# Shaping a minibinder against an Arm DNA-binding domain

The target, an Arm DNA-binding domain-containing protein from Apibacter (possibly just one domain): MDSLSLRFIFDRKNEIKNKGKETGLLHIEVRQNKTINRIFISTGIRLKPSEFTSKNGFTCKNHPNATAITAKAHRIPLLFR

The starting 90-residue binder: GLEERFEELEKEGLISAPSLAKKYGKYKPFKPYPNFVFVPSKKQKKKAKKIYKRLGKKYKKLIKKAKKKGESTEELNIRFAIEHLLELNQ

Predicted structure:
Amino acid sequence: MDSLSLRFIFDRKNEIKNKGKETGLLHIEVRQNKTINRIFISTGIRLKPSEFTSKNGFTCKNHPNATAITAKAHRIPLLFR
Amino acid sequence: GLEERFEELEKEGLISAPSLAKKYGKYKPFKPYPNFVFVPSKKQKKKAKKIYKRLGKKYKKLIKKAKKKGESTEELNIRFAIEHLLELNQ
Repeated sequence: MDSLSLRFIFDRKNEIKNKGKETGLLHIEVRQNKTINRIFISTGIRLKPSEFTSKNGFTCKNHPNATAITAKAHRIPLLFR
Repeated sequence: GLEERFEELEKEGLISAPSLAKKYGKYKPFKPYPNFVFVPSKKQKKKAKKIYKRLGKKYKKLIKKAKKKGESTEELNIRFAIEHLLELNQ
């Protein structure tokens, strides 16, 4: 059975490292198992490096709305069921 | 190289192409925005464009209908991207 694999990817390279911005964009990488093609889906969520953790794939911390942000991000994987 | 090309696209705010581009160095990026499709070759890129055009007709109708109803289009864009990936892998 070919299933989808998802993981969150926080982009620190372009806007933070190269442009000196305070935030980067959170993406989801999607691939079908045993295949080589990848799609990166933008979540629209921008985070400071201090607000991102990889706990449970992604957990927001150090933000007044951390729980809501975490929940919003995790609704996207539910669309693949 | 490919990593530099991804950084240029990220600089313009169109895509994010993190360190995975290094792992798949022959990957060829292409739209649609906001989703970014990595494909390993020109042949796969050509196939991906063909599928995108066909699915785009389907999802253009669905997105137009959702906008008339005042509904969000975010889920439709995501479903478009996933259907695109699944067909590309066939």

The site centers on a target strand, Arg38 to Ser42, flanked by a loop bearing Asn37 and a hydrophobic patch that includes Val30, Ile76, Leu79 and Phe80. The starting binder pairs its own strand with the target's and rests its fourth helix on the patch.

Every structure here, and every verdict on whether binding rises, falls or holds, is computed rather than measured. Each round mutates the reference, the best design so far.

## The rim

How does Lys11→Leu + Tyr24→Glu fare? The prediction is about level, so the reference stays. Position 11 has no steady contact either way. Glu24 gives up the tyrosine's packing on target Arg38 and the pose shifts, suggesting that this contact is dispensable.

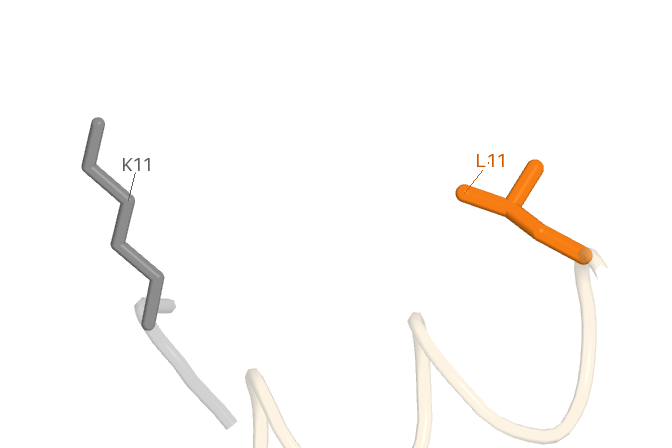
Lys11→Leu, with the old side chain gray and the new orange; target residues, blue in these close-ups, are too distant to appear. The close-ups each come from a single predicted structure, whose polar contacts are dashed; the discussion ignores those that don't recur across predictions.

What follows from Pro18→Met + Pro34→Gln? There is no real change by the score, and neither is kept. Met18 loses a faint contact with target Ile9, while Gln34 grazes Ser42 but no longer Phe40. The pose shifts, bringing the first helix against target Gly44, Arg46 and Lys72 without net benefit.

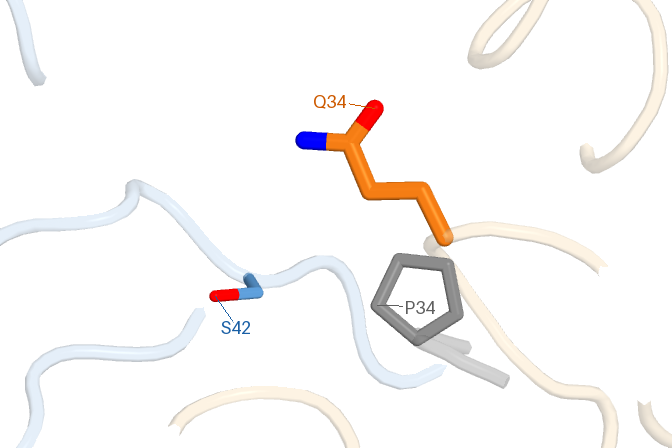
Pro34→Gln beside target Ser42.

## The fourth helix and the Asp11 contact

What does Ser16→Tyr + Asn35→Leu + Ile82→Met do? It gives a predicted loss, with no reliable pose. In the reference, Ser16 hydrogen-bonds to target Asp11, Asn35 lies against Ile41, and Ile82 against Phe80. Any of these could be disturbed.

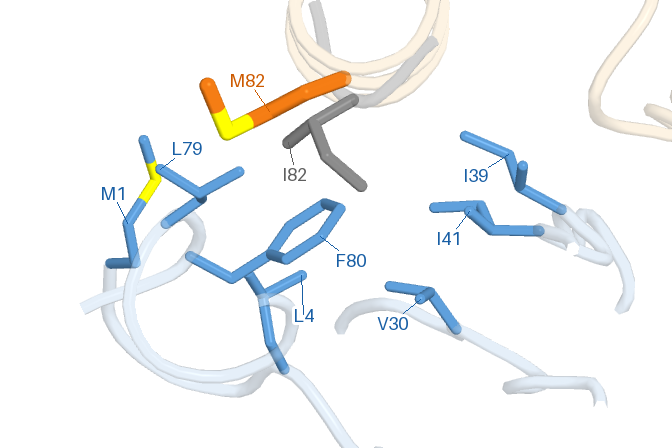
Ile82→Met among target Leu4, Val30, Leu79 and Phe80.

Where does Glu3→Lys + Glu10→Asp + Leu86→Ala land? It comes out behind in the prediction, and its placement is uncertain. Glu3 had no steady contact, Glu10 only brushed target Asn14 and Lys19, and Leu86 leaned on Gln32. Alanine may give up that packing, but the cause is unresolved.

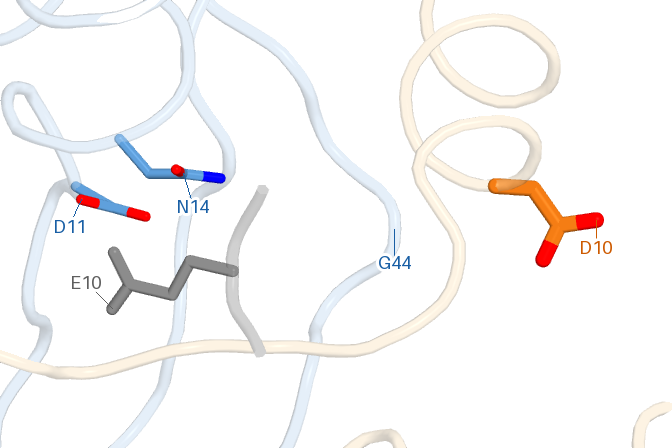
Glu10→Asp, overlaid on the earlier pose, near target Asp11, Asn14 and Gly44.

What about Ala81→Asn + Ile82→Val + Leu85→Glu? The predicted loss is large, and no dependable pose emerges. Leu85 sat against target Val30, Arg31, Asn37 and Ile39, where a carboxylate would probably be costly to bury. Asn81 also brings polarity near Ile39, and Val82 offers Phe80 less surface.

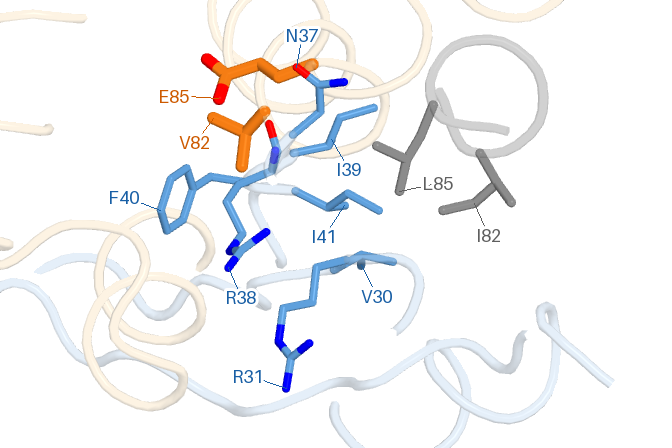
Leu85→Glu + Ile82→Val, overlaid on the earlier pose, by target Val30, Asn37, Ile39 and Ile41.

How does Glu75→Asp + Leu85→Asp compare? It is far inferior by the score, with no trustworthy pose. Asp75 shortens a side chain that reached target Leu79. Both variants with an acid at 85 fall sharply, suggesting that its pocket disfavors negative charge.

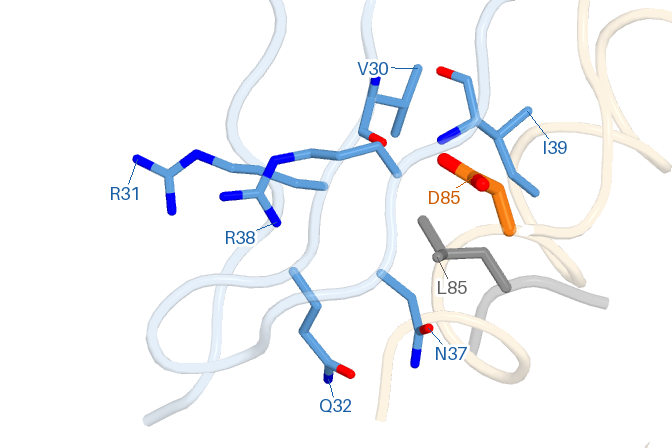
Leu85→Asp, overlaid on the earlier pose, near target Val30, Asn37 and Ile39.

What comes of Glu10→Thr + Ser16→Asn? The result is a predicted loss and an unsettled pose. Glu10 made only glancing contacts, and asparagine may not reproduce the serine's hydrogen bond to target Asp11. Neither mutation is tested alone.

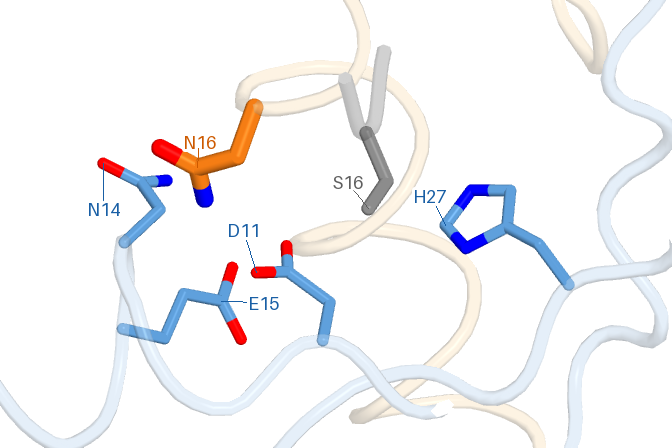
Ser16→Asn, overlaid on the earlier pose, near target Asp11, Asn14 and His27.

What is the effect of Glu74→Ala + Leu85→Phe? It falls behind in the prediction, without a convincing pose, so the starting design remains the reference. Glu74 skimmed target Thr43 and Ile76, while Phe85 enlarges a well-packed hydrophobic side chain. The contacts do not show which matters.

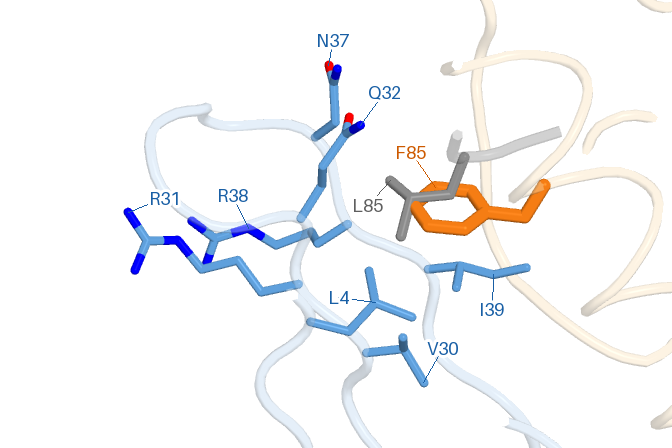
Leu85→Phe near target Leu4, Val30, Asn37 and Ile39.

## The strand and its neighbors

How does Asn35→Gly + Phe36→Ile turn out? It brings a large predicted gain and becomes the reference. Gly35 trades packing on target Ile41 for a backbone hydrogen bond with Ser42. Binder residue 36 moves from target Phe40 to Ile41.

The strand pairing shifts register: binder Val37 and Val39 now bond to the backbones of target Phe40 and Arg38, replacing Phe36 and Phe38 in those roles. Flexible glycine and strand-favoring isoleucine may together encourage this alignment.

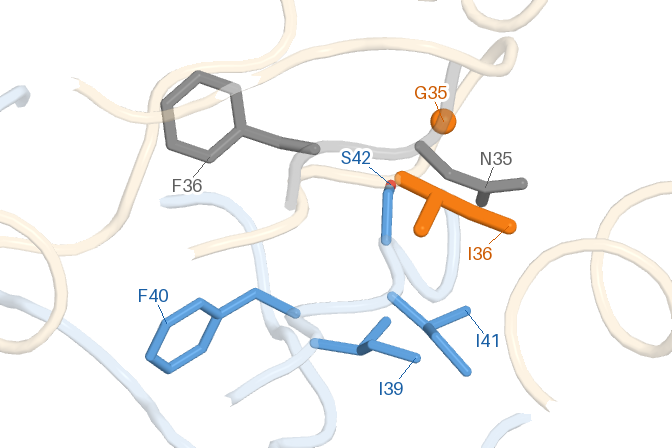
Phe36→Ile + Asn35→Gly along target Ile39 to Ser42, with the old binder overlaid on the new pose.

What happens with Lys31→Thr + Pro40→Leu + Leu85→Phe? It comes out ahead in the prediction, and all three carry forward. Position 31 stays off the target. Leu40 rests on target Asn37, which proline only grazed, and binder Gln44 joins it. Phe85 keeps the leucine's contacts and adds target Leu4 and Arg38, plausibly filling the pocket better. Its earlier loss may reflect the old register or the accompanying Glu74→Ala.

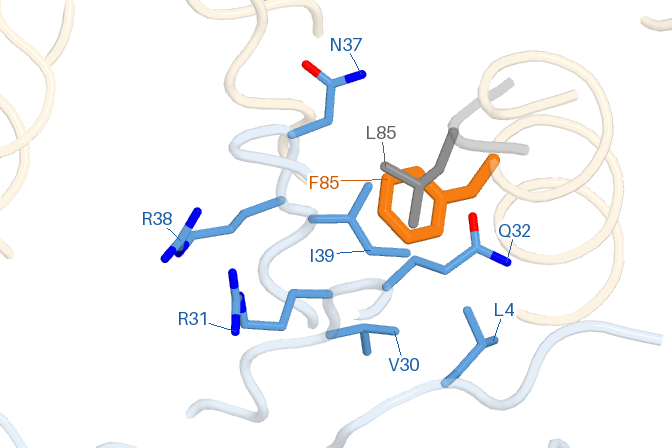
Leu85→Phe amid target Leu4, Val30, Asn37, Arg38 and Ile39.

Where does Leu20→Met + Phe38→Tyr stand? It is far inferior by the score, and the reference holds. Met20 keeps target Phe40 and adds Arg7 and Ile9, while Tyr38 still meets Ile39. The hydroxyl may suit that nonpolar setting poorly, but the contacts offer no clear explanation.

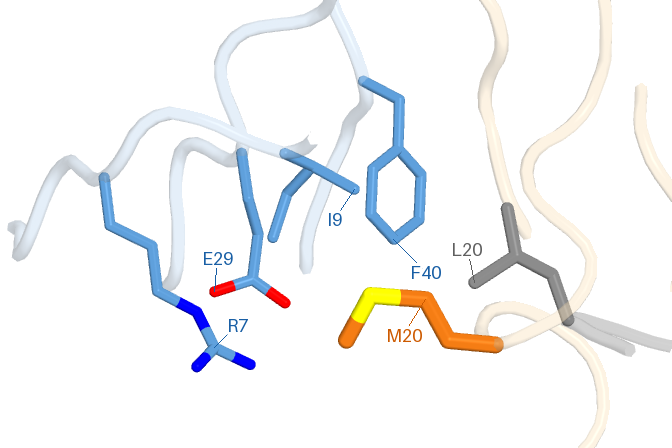
Leu20→Met near target Arg7, Ile9 and Phe40.

What results from Leu20→Phe + Ile36→Phe? A large predicted loss rules it out. Phe20 still touches target Phe40, while Phe36 keeps Ile41 but loses Ile39. Binder Ile78 also parts from target Ile41 and Ile76, suggesting that the added bulk unsettles the neighboring helix.

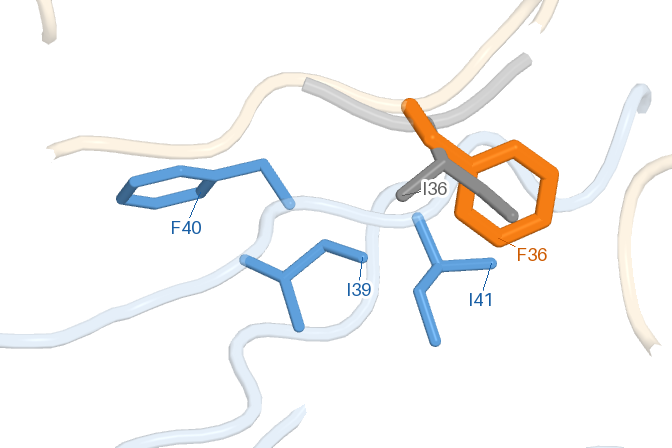
Ile36→Phe beside target Ile39, Phe40 and Ile41.

How does Gly35→Asn + Leu40→Pro perform? It comes out far behind in the prediction and is dropped. Asn35 retains the backbone bond to target Ser42, so that bond does not require glycine. Pro40 only grazes target Asn37, Gln44 loses it, and Phe85 leaves Leu4. Looser packing there may contribute.

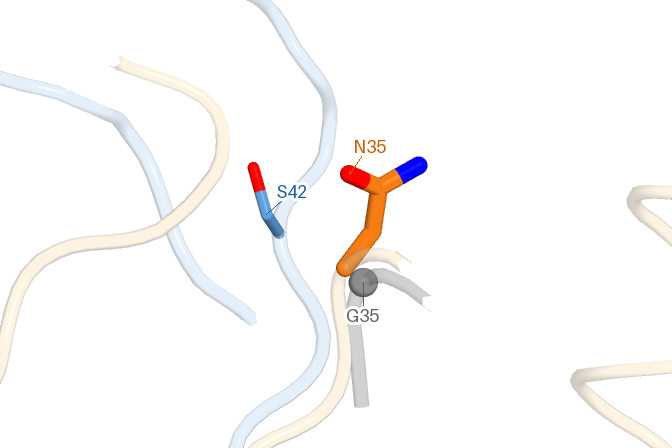
Gly35→Asn beside target Ser42.

## Around target Leu4 and the Asn37 loop

What does Tyr27→Asn + Leu86→Asn yield? It is superior by the score and becomes the reference. Asn27 gives up packing on target Ile36, and Asn86 only skims Leu4, which leucine had packed against. Binder Ser41 regains a backbone hydrogen bond to target Asn37, although other packing fades, including Leu20 on target Phe40. Polar residues may suit these edges, but the contacts explain the gain only weakly.

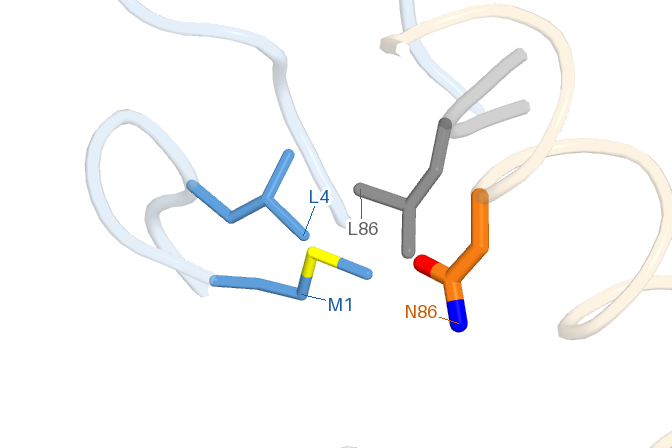
Leu86→Asn near target Met1 and Leu4.

What is the verdict on Pro29→Met + Leu40→Val + Gln44→Asn? It is a predicted loss, and the reference stays. Position 29 has no steady contact either way. The shorter Val40 and Asn44 barely reach target Asn37, a likely cost despite new contacts from binder Ile15 to target His27 and Phe40.

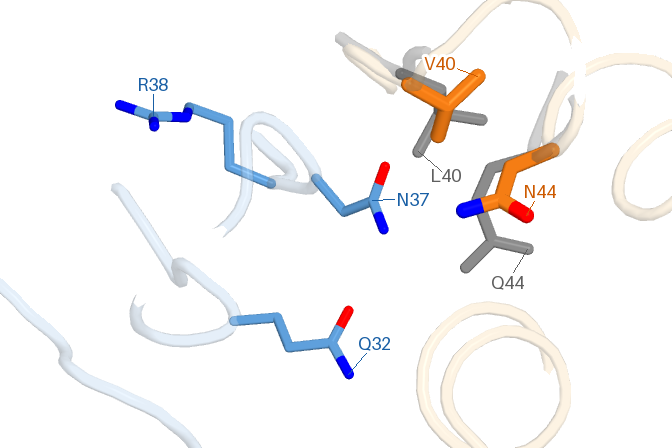
Leu40→Val + Gln44→Asn near target Gln32, Asn37 and Arg38.

And Leu40→Lys + Gln44→Glu + Phe85→Leu? It falls far behind in the prediction and is discarded. Lys40 moves from target Asn37 to Ile36, Glu44 scarcely meets Asn37, and Leu85 gains Arg31 but loses Leu4. Weaker packing at both the loop and the pocket probably contributes.

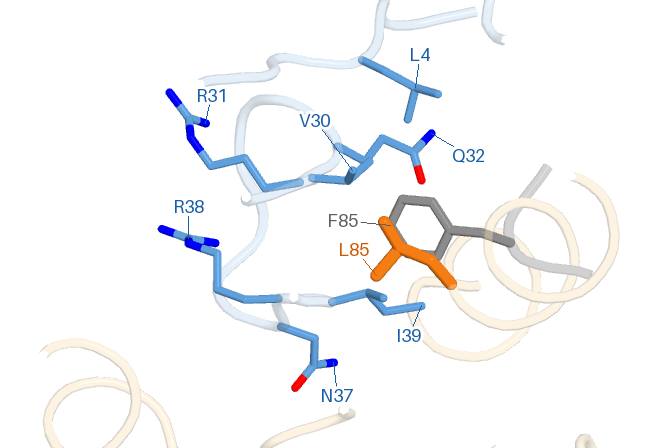
Phe85→Leu among target Leu4, Val30, Arg31, Asn37 and Ile39.

## What the target wants

The best design comes from round 14 and carries Tyr27→Asn + Lys31→Thr + Asn35→Gly + Phe36→Ile + Pro40→Leu + Leu85→Phe + Leu86→Asn. It shows a large predicted gain over the start, with a confidently modelled interface.

Its sequence: GLEERFEELEKEGLISAPSLAKKYGKNKPFTPYPGIVFVLSKKQKKKAKKIYKRLGKKYKKLIKKAKKKGESTEELNIRFAIEHFNELNQ

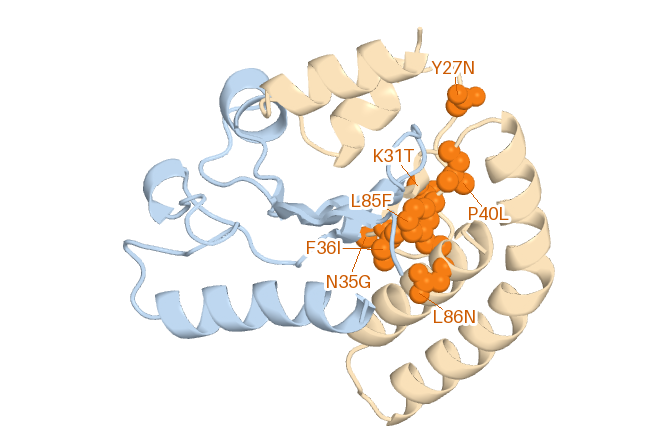
The final complex, with the target pale blue, the binder pale orange and mutated side chains as orange spheres.

The predictions favor a strand in which binder Gly35, Val37 and Val39 pair with the backbones of target Ser42, Phe40 and Arg38. Hydrophobic Ile36 and Phe38 cover target Ile41 and Ile39. Binder Leu40 and Gln44 supply uncharged side chains long enough to reach target Asn37, aided by a backbone bond from Ser41.

On the fourth helix, they favor hydrophobic Ile78 and Ile82 against target Ile76, Leu79 and Phe80, and, in this register, aromatic Phe85 spanning Leu4, Val30 and Ile39. Binder Asn89 rests on target Gln32, and positions 27 and 86 can be polar.

The predictions disfavor variants with acids at 85, shorter or charged residues at 40 and 44, proline at 40, or larger aromatics at 36 and 38. Because mutations always came in groups, these preferences remain inferences.